Engineer: The target is MobC, a plasmid mobilization relaxosome protein from Bacteroidales, possibly just one domain of it. The binder is a nanobody.

Target sequence: MKANKRDRIVKVRLTNLEYEELTKASKSSKCMSDYFRQRVFRKGVGLIDPKEFIRSMDEICLEMKRIGNNINQLARYVNIHKEEVNQEVLNEVEKKMAEYVIMQDKLNVTWRKLMSIK

Starting nanobody: EVQLVESGGGLVQAGDSLRLSCTASGRTFFIFRMAWFRQAPGKEREFVSVIEKIRGSTDYADSVRGRFSISADSAKNTVYLQMNSLKPEDTAVYYCAVSFNINFWLPTPPSDFDHWGQGTQVTVSS

Structure prediction before any mutation:
């Protein structure tokens, strides 16, 4: 059958420093051979378009901003009608504000990690 | 309907410390950020420090990081700016500002703030 058998061997001489670097770089892979194949023949993984990631993050940030604007409108309503607002509504507004701030913080942390990978 | 009262400014020597305070009164429901800005003569107003009140997160301008510290007392609706190791270039009018906008992406421009105090003068002599 046409199963691709790995029966070709390539030998490469390395300095001690190169060997140490390769060993460290490949420690998260099954073995050095697997690391080499991932780096040389891996299509798409090393080709993730950073511009598309940035655009997707910008779209997420835009949607978060829209949610925050709605929360601001609710907060303004509560400020204007505070004597008419029952505790259940106030509790729900405070809950949504806390959830939003937590999500905003997670997005900021994720954004920083993405920008540091480059 | 929000009133901001700043205090603690004055004349000090280089190397001294000074603590500013700003108390918000009136409609203080849902103040999300409180910040300090400063303006030296002939210069534009610049960001100094901010605190986000739900999580307690803080940020600082690079020129003051490590020397200034912002904190808040939610029970008193008060924010503080502890200024240590003051330098003559810290001389400015310091303004307190508050934001009712839950969207606070960094950086923190003056346009993000809805209400401002009258300012307090800090003068650092050499």
């Amino acid at each position: 059958m046409k199963a691709n058998k790995r029966d070709r061997i390539v030998k490469v001489r390395l300095t001690n420093l190169e060997y140490e670097e390769l060993t460290k770089a490949s420690k998260s892979s099954k073995c050095m051979s697997d690391y080499f194949r991932q780096r040389v023949f891996r299509k798409g993984v090393g080709l993730i378009d950073p511009k598309e990631f940035i655009r997707s993050m910008d779209e997420i940030c835009l949607e978060m901003k829209r949610i925050g604007n709605n929360i601001n409108q609710l907060a303004r309503y509560v400020n204007i009608h505070k004597e008419e607002v029952n505790q259940e509504v106030l509790n729900e507004v405070e809950k949504k504000m806390a959830e939003y701030v937590i999500m905003q913080d997670k997005l900021n942390v994720t954004w920083r990690k993405l920008m540091s990978i480059k | 309907e929000v009133q901001l009262v700043e205090s603690g400014g004055g004349l000090v020597q280089a190397g001294d410390s000074l603590r500013l305070s700003c108390t918000a009164s009136g409609r203080t429901f849902f103040i999300f950020r409180m910040a300090w800005f400063r303006q030296a003569p002939g210069k534009e107003r610049e960001f100094v420090s901010v605190i986000e009140k739900i999580r307690g997160s803080t940020d600082y301008a690079d020129s003051v990081r490590g020397r200034f510290s912002i904190s808040a007392d939610s029970a008193k609706n008060t924010v503080y700016l502890q200024m240590n190791s003051l330098k003559p270039e810290d001389t400015a009018v310091y303004y307190c500002a508050v934001s009712f906008n839950i969207n606070f992406w960094l950086p923190t421009p003056p346009s993000d703030f809805d209400h401002w105090g009258q300012g307090t003068q800090v003068t650092v002599s050499s």

What does the site look like?

Analyst: It is helical, with nonpolar target residues such as I71, A75, M97 and V101 among polar ones such as N69, N72, E94 and N108. All structures and outcomes here are computed predictions, not laboratory measurements. Numbering runs sequentially along each chain, without an antibody scheme.

Engineer: How does the nanobody fare with I54->M + L106->F?

Analyst: I54 rests against target M97, A98 and V101, while L106 has no lasting contact. The candidate ranks better and becomes the incumbent. M54 keeps those neighbors and adds target E94, and F106 meets target R112. Longer reach may help at either position.

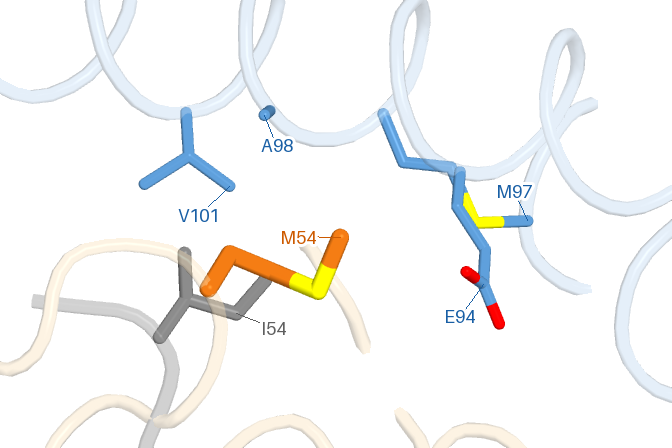
Binder I54->M beside target E94, M97, A98 and V101, with the old side chain gray, the new one orange and target residues blue. These views use one predicted model apiece and draw its polar contacts as dashes; the discussion ignores those that don't recur across predictions.

Engineer: What about S57->R + I102->T on that background?

Analyst: S57 makes no stable contact. Binder I102 nestles among target G68, I71, M97, Y100 and V101, and its backbone hydrogen-bonds to target N72 and Q104. Predicted affinity decreases sharply, so the incumbent stays. The candidate has no reliable placement. Threonine is probably too small and polar for that pocket, though its effect is not isolated.

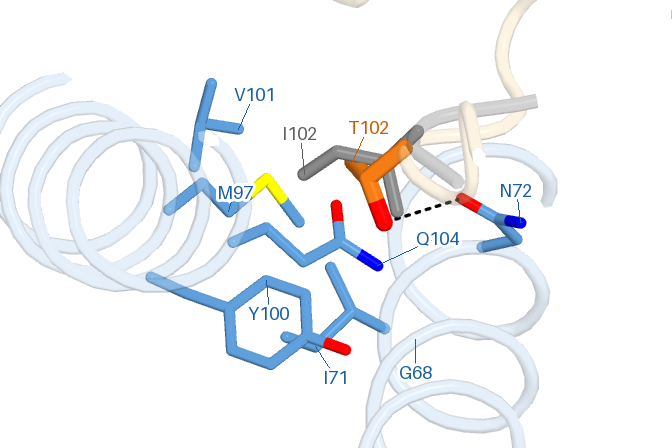
I102->T among target I71, M97, Y100 and V101.

Engineer: And M54->I + N103->G?

Analyst: M54 covers the target patch around M97. N103 lies against target K65 and G68, hydrogen-bonding to N69, Y100 and the K65 backbone. This candidate ranks far worse, with an uncertain binding geometry. Since isoleucine merely restores the starting residue, suspicion falls on glycine, which has no side chain to make those bonds.

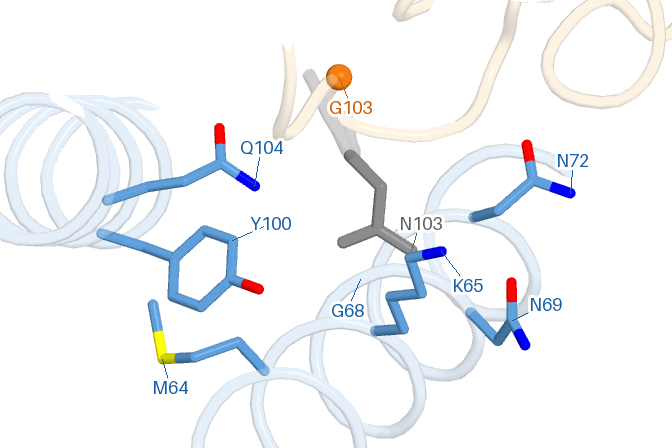
N103->G near target K65, G68, N69 and Y100.

Engineer: What happens with F30->L + F32->I + N101->Q + I102->F?

Analyst: F30 and F32 both touch target A75 and M97, with F30 also reaching V78, L90 and E94. N101 hydrogen-bonds to target N72, and binder I102 fills its pocket. The set is computed to be highly unfavorable, and no dependable complex emerges. Phenylalanine may crowd the pocket while CDR1 loses aromatic surface.

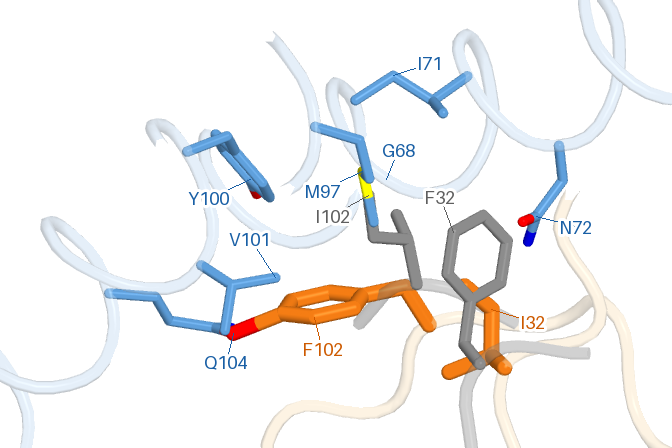
I102->F and F32->I with target I71, M97, Y100 and V101.

Engineer: How about F100->H + N103->H + F104->L?

Analyst: F100 grazes target N72 and N79, N103 holds its polar network, and the F104 backbone bonds to target Q104 and N108. This is expected to be a much weaker binder, and its position is unresolved. Histidine can hydrogen-bond, but its ring may not reproduce asparagine's geometry at 103.

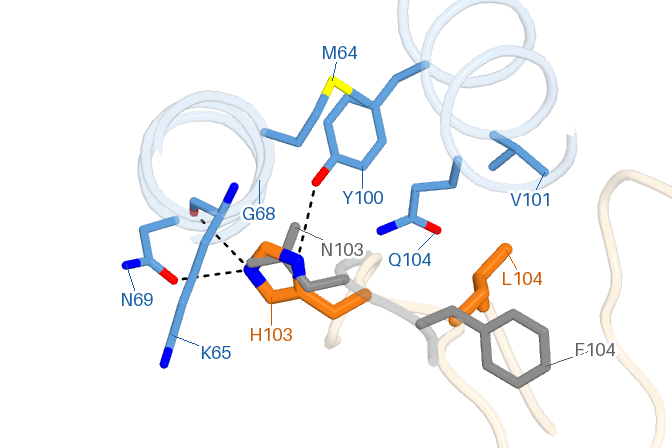
N103->H and F104->L with target K65, N69, Y100 and Q104.

Engineer: What does R27->G + E52->D + M54->R do?

Analyst: R27 contacts target I80, E52 contacts target V101, and M54 spans target E94, M97, A98 and V101. Predicted affinity decreases greatly, leaving no trustworthy contacts to inspect. Arginine may bring a charge onto a mostly nonpolar patch, and both shortened side chains could lose packing.

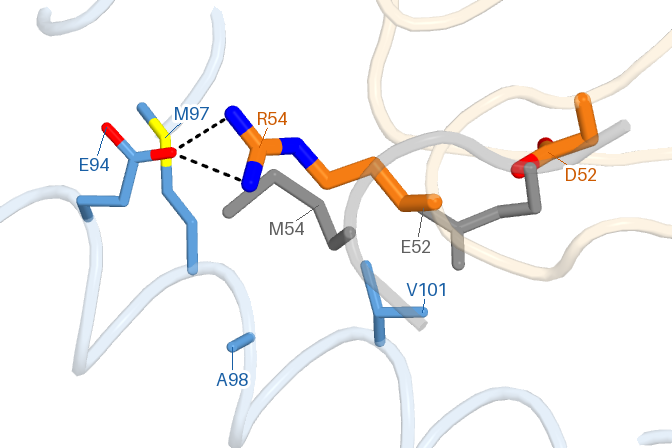
M54->R and E52->D beside target E94, M97, A98 and V101.

Engineer: Suppose CDR3 takes I102->R + N103->T + F104->I + F106->Y?

Analyst: In order, the old residues supply the pocket contact, the polar network, backbone bonds to target Q104 and N108, and contact with target R112. The candidate ranks far worse and cannot be placed with confidence. Burying arginine in the nonpolar pocket is a plausible cost, as is disturbing the bonds of N103.

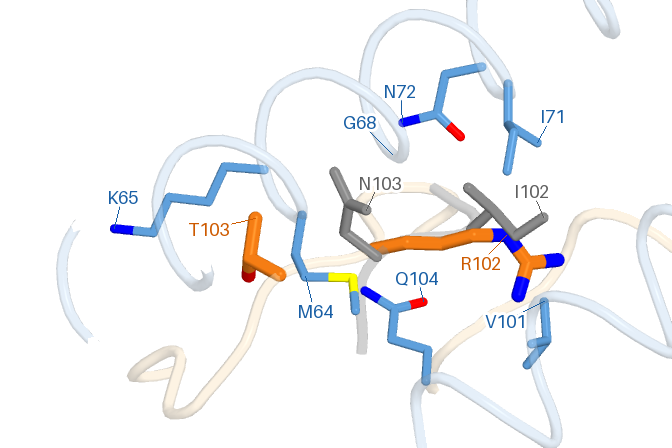
I102->R and N103->T near target K65, G68, I71 and V101.

Engineer: What of M54->P + F100->A + W105->F + F106->L?

Analyst: M54 lies on its patch, F100 skims target N72 and N79, W105 touches target C61 and N108, and F106 meets target R112. The combination is computed to be unfavorable, so the incumbent stands.

P54 keeps only target A98 and V101, and A100 brushes target N72. F105 shifts to target M64, K65 and Q104, while L106 touches target W111 and N108, with a backbone bond to the latter. Elsewhere, binder F29 loses its backbone bond to target N79, and F30 and F32 lose some packing. Those losses may outweigh the new CDR3 contacts.

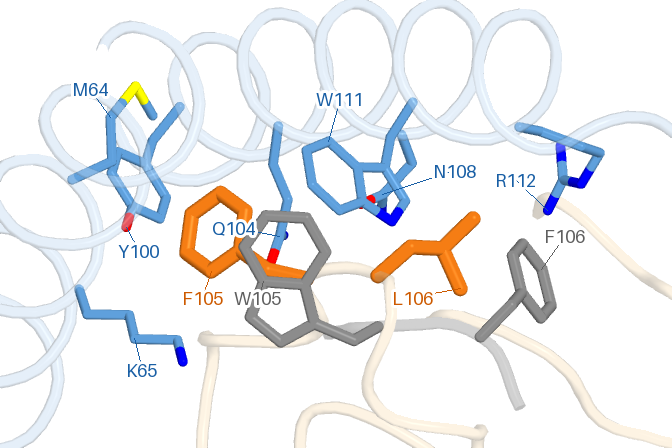
W105->F and F106->L with target M64, K65, Q104, N108 and W111.

Engineer: How does R27->T + F100->L + N101->L + I102->F compare?

Analyst: R27 leans on target I80, F100 is peripheral, N101 bonds to target N72, and binder I102 occupies the pocket. It ranks far worse, with no credible arrangement. Leucine cannot make the side-chain bond at 101, and phenylalanine may again fit poorly at 102.

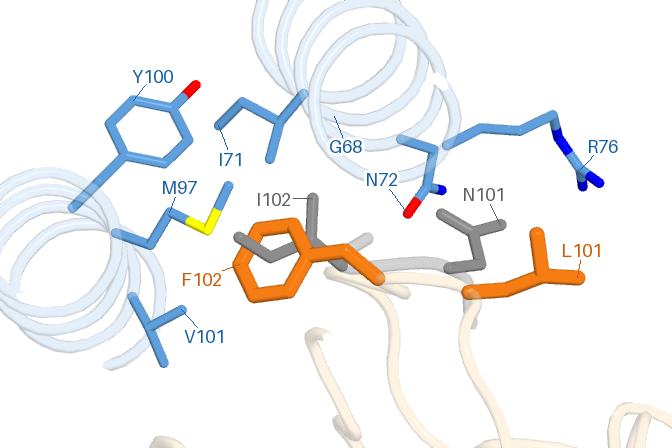
I102->F and N101->L near target I71, N72, M97 and Y100.

Engineer: And T28->Q + F100->Q + F106->D?

Analyst: T28 and F100 lightly touch target N79, F100 also grazes target N72, and F106 rests on target R112. Predicted affinity is about unchanged, and the incumbent is kept. Q28, Q100 and D106 make only glancing contact with target N79, N72 and R112, respectively. These positions seem tolerant, and aspartate gains no evident salt bridge from the nearby arginine.

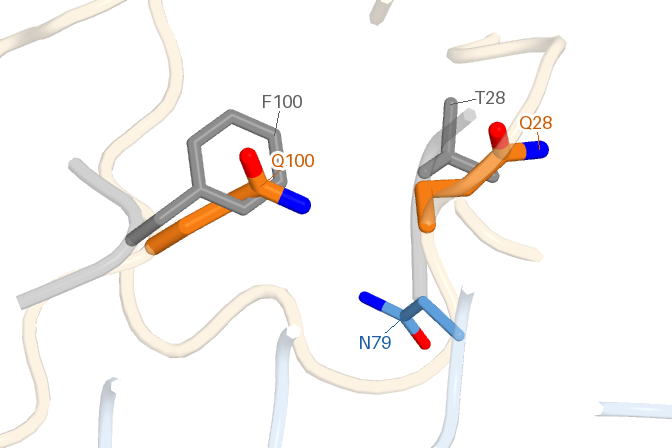
T28->Q and F100->Q beside target N79.

Engineer: What comes of F30->R + N101->S + N103->R?

Analyst: F30 covers the largely nonpolar surface around target A75 and M97, while the asparagines bond to target N72, N69, Y100 and K65. The candidate is expected to be a far weaker binder, with no settled orientation. Arginine likely suits neither the nonpolar surface nor the close polar fit, and serine may fall short of target N72.

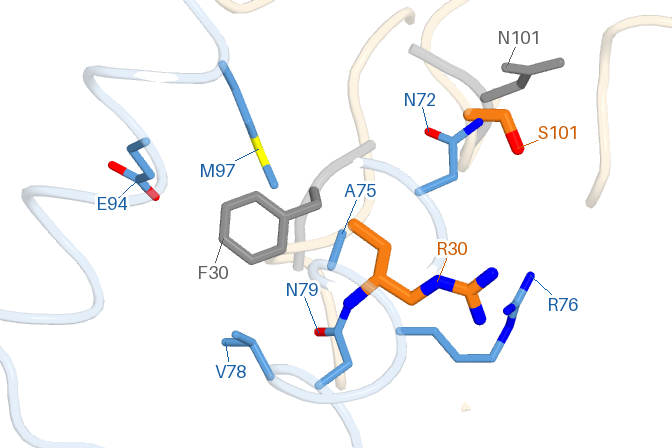
F30->R and N101->S with target N72, A75, E94 and M97.

Engineer: What about R27->Y + F30->I + N101->D + I102->T?

Analyst: R27 touches target I80, F30 sits by target A75 and M97, and binder N101 and I102 both bond to target N72, with the isoleucine side chain in the pocket. These mutations are computed to be strongly unfavorable, and the new contacts cannot be trusted. Threonine at 102 recurs in a large loss, consistent with a pocket that prefers a nonpolar occupant.

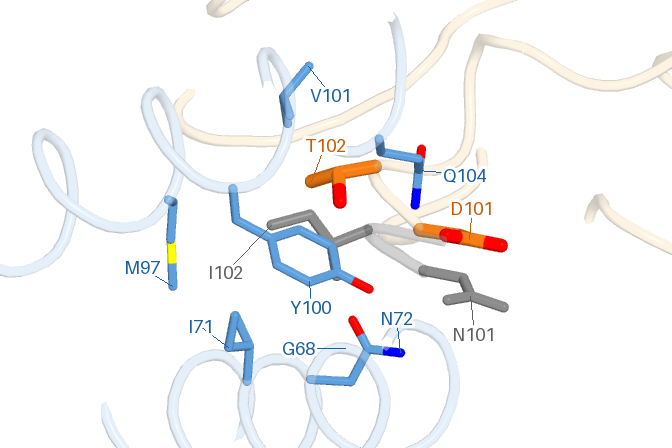
I102->T and N101->D laid onto the incumbent's pose, with target I71, N72, M97 and Y100.

Engineer: How does R55->Q + N101->Y + N103->G do?

Analyst: R55 contacts the target's V101 and I102 and forms a salt bridge with its D105. The two asparagines bond to the target around N69 and N72. Predicted affinity decreases steeply, and no convincing complex forms. Removing both amide side chains probably dismantles much of the loop's hydrogen bonding.

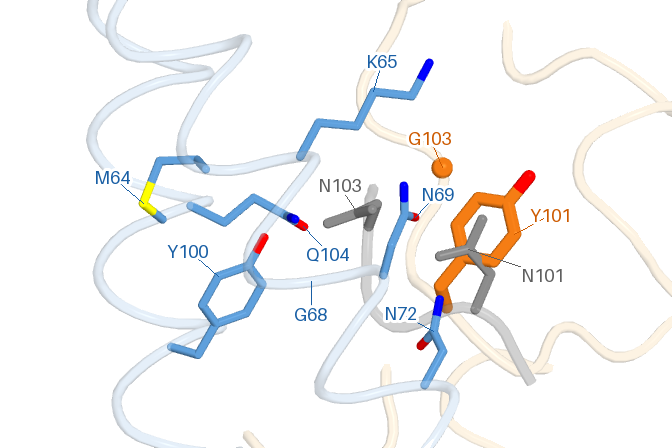
N103->G and N101->Y superimposed on the incumbent's pose, with target K65, N69, N72 and Y100.

Engineer: And F30->Y + R55->I + F100->A + W105->F?

Analyst: F30 touches target A75, V78, L90, E94 and M97, and R55 pairs with target D105. F100 makes only faint contact, and W105 meets target C61 and N108. The candidate is expected to be a stronger binder and becomes the incumbent.

Y30 keeps target A75, E94 and M97 and adds a hydrogen bond to E94. I55 gives up the salt bridge and lies against the target's A98, V101 and I102. A100 grazes target N72, F105 touches target K65, and binder F29 loses target L90. The new hydroxyl and the nonpolar fit at 55 are plausible contributors. F100->A and W105->F also appear in an earlier losing candidate, so their own effect is unclear.

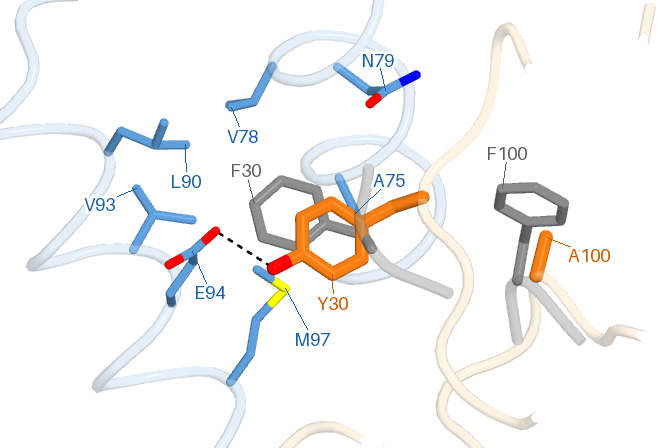
F30->Y and F100->A with target A75, N79, E94 and M97.

Engineer: From there, what does F29->M + Y30->G + N101->L + N103->Q give?

Analyst: The F29 backbone bonds to target N79, Y30 bonds to target E94, and both asparagines retain their partners. The candidate ranks far worse and is dropped. Its placement is unreliable, but losing the ring at 30 and altering both asparagines could loosen CDR1 and CDR3 together.

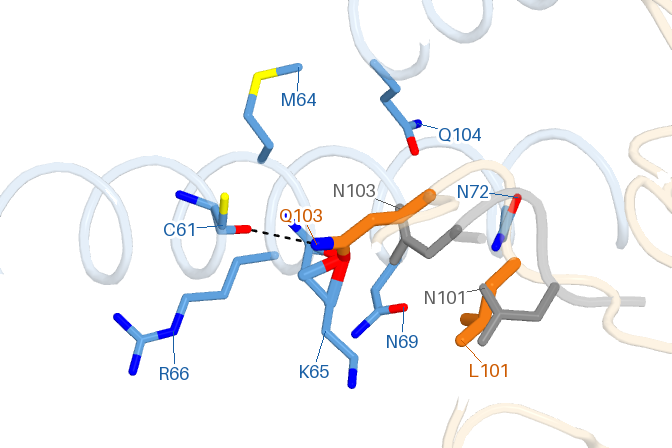
N103->Q and N101->L near target K65, N69, N72 and Q104.

Engineer: What about K53->R + I55->L + S111->D?

Analyst: K53 and S111 have no persistent contacts, while I55 touches the target's A98, V101 and I102. Predicted affinity increases, making this the incumbent. R53 just reaches target E94, L55 keeps target V101 and I102, and D111 stays unengaged. Elsewhere, binder F29 gains target R76, Y30 gains target N79, and the F106 backbone bonds to target N108. The mutated residues' own contacts do not explain the gain, though the loops may settle differently.

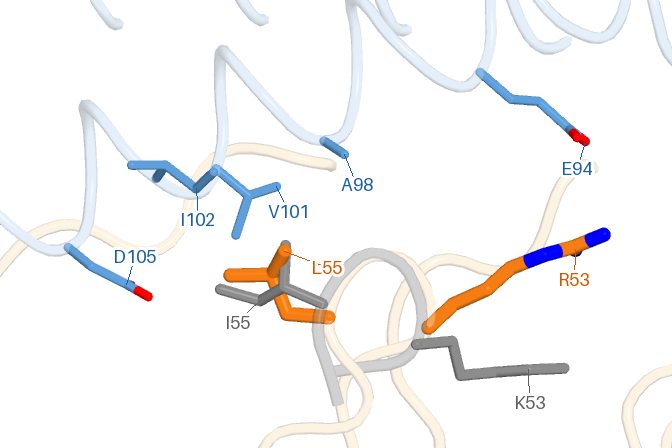
I55->L and K53->R beside target E94, A98, V101, I102 and D105.

Engineer: Which design comes out on top?

Analyst: That last candidate, which ranks far better than the start and has a confidently predicted interface. It carries F30->Y + K53->R + I54->M + R55->L + F100->A + W105->F + L106->F + S111->D.

Final sequence: EVQLVESGGGLVQAGDSLRLSCTASGRTFYIFRMAWFRQAPGKEREFVSVIERMLGSTDYADSVRGRFSISADSAKNTVYLQMNSLKPEDTAVYYCAVSANINFFFPTPPDDFDHWGQGTQVTVSS

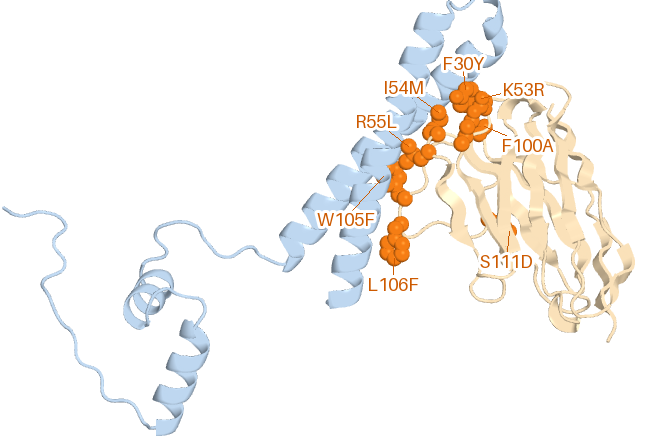
The whole final complex, with the target pale blue, the binder pale orange and side chains that differ from the start as orange spheres.

Engineer: So what does this target want from a binder?

Analyst: The predictions favor a CDR3 core of binder N101, I102 and N103: a branched nonpolar side chain in the pocket by target I71, M97 and Y100, flanked by compact amides bonding to target N72, N69, Y100 and K65. Every candidate altering this core ranks far worse, although none changes just one residue.

Around it, they favor aromatics at binder 30 and 32 over target A75 and M97, with tyrosine at 30 reaching target E94, and nonpolar side chains such as methionine and leucine at binder 54 and 55 over target V101. The salt bridge to target D105 appears dispensable. Binder 104 and 106 offer backbone bonds to target N108, and phenylalanines at 105 and 106 extend the packing toward target M64 and W111, though 106, like 28 and 100, seems open to variation.

On this evidence, avoid polar, charged or bulky replacements at binder 102, changes to either flanking asparagine, loss of the ring at 30, and arginine or proline at 54.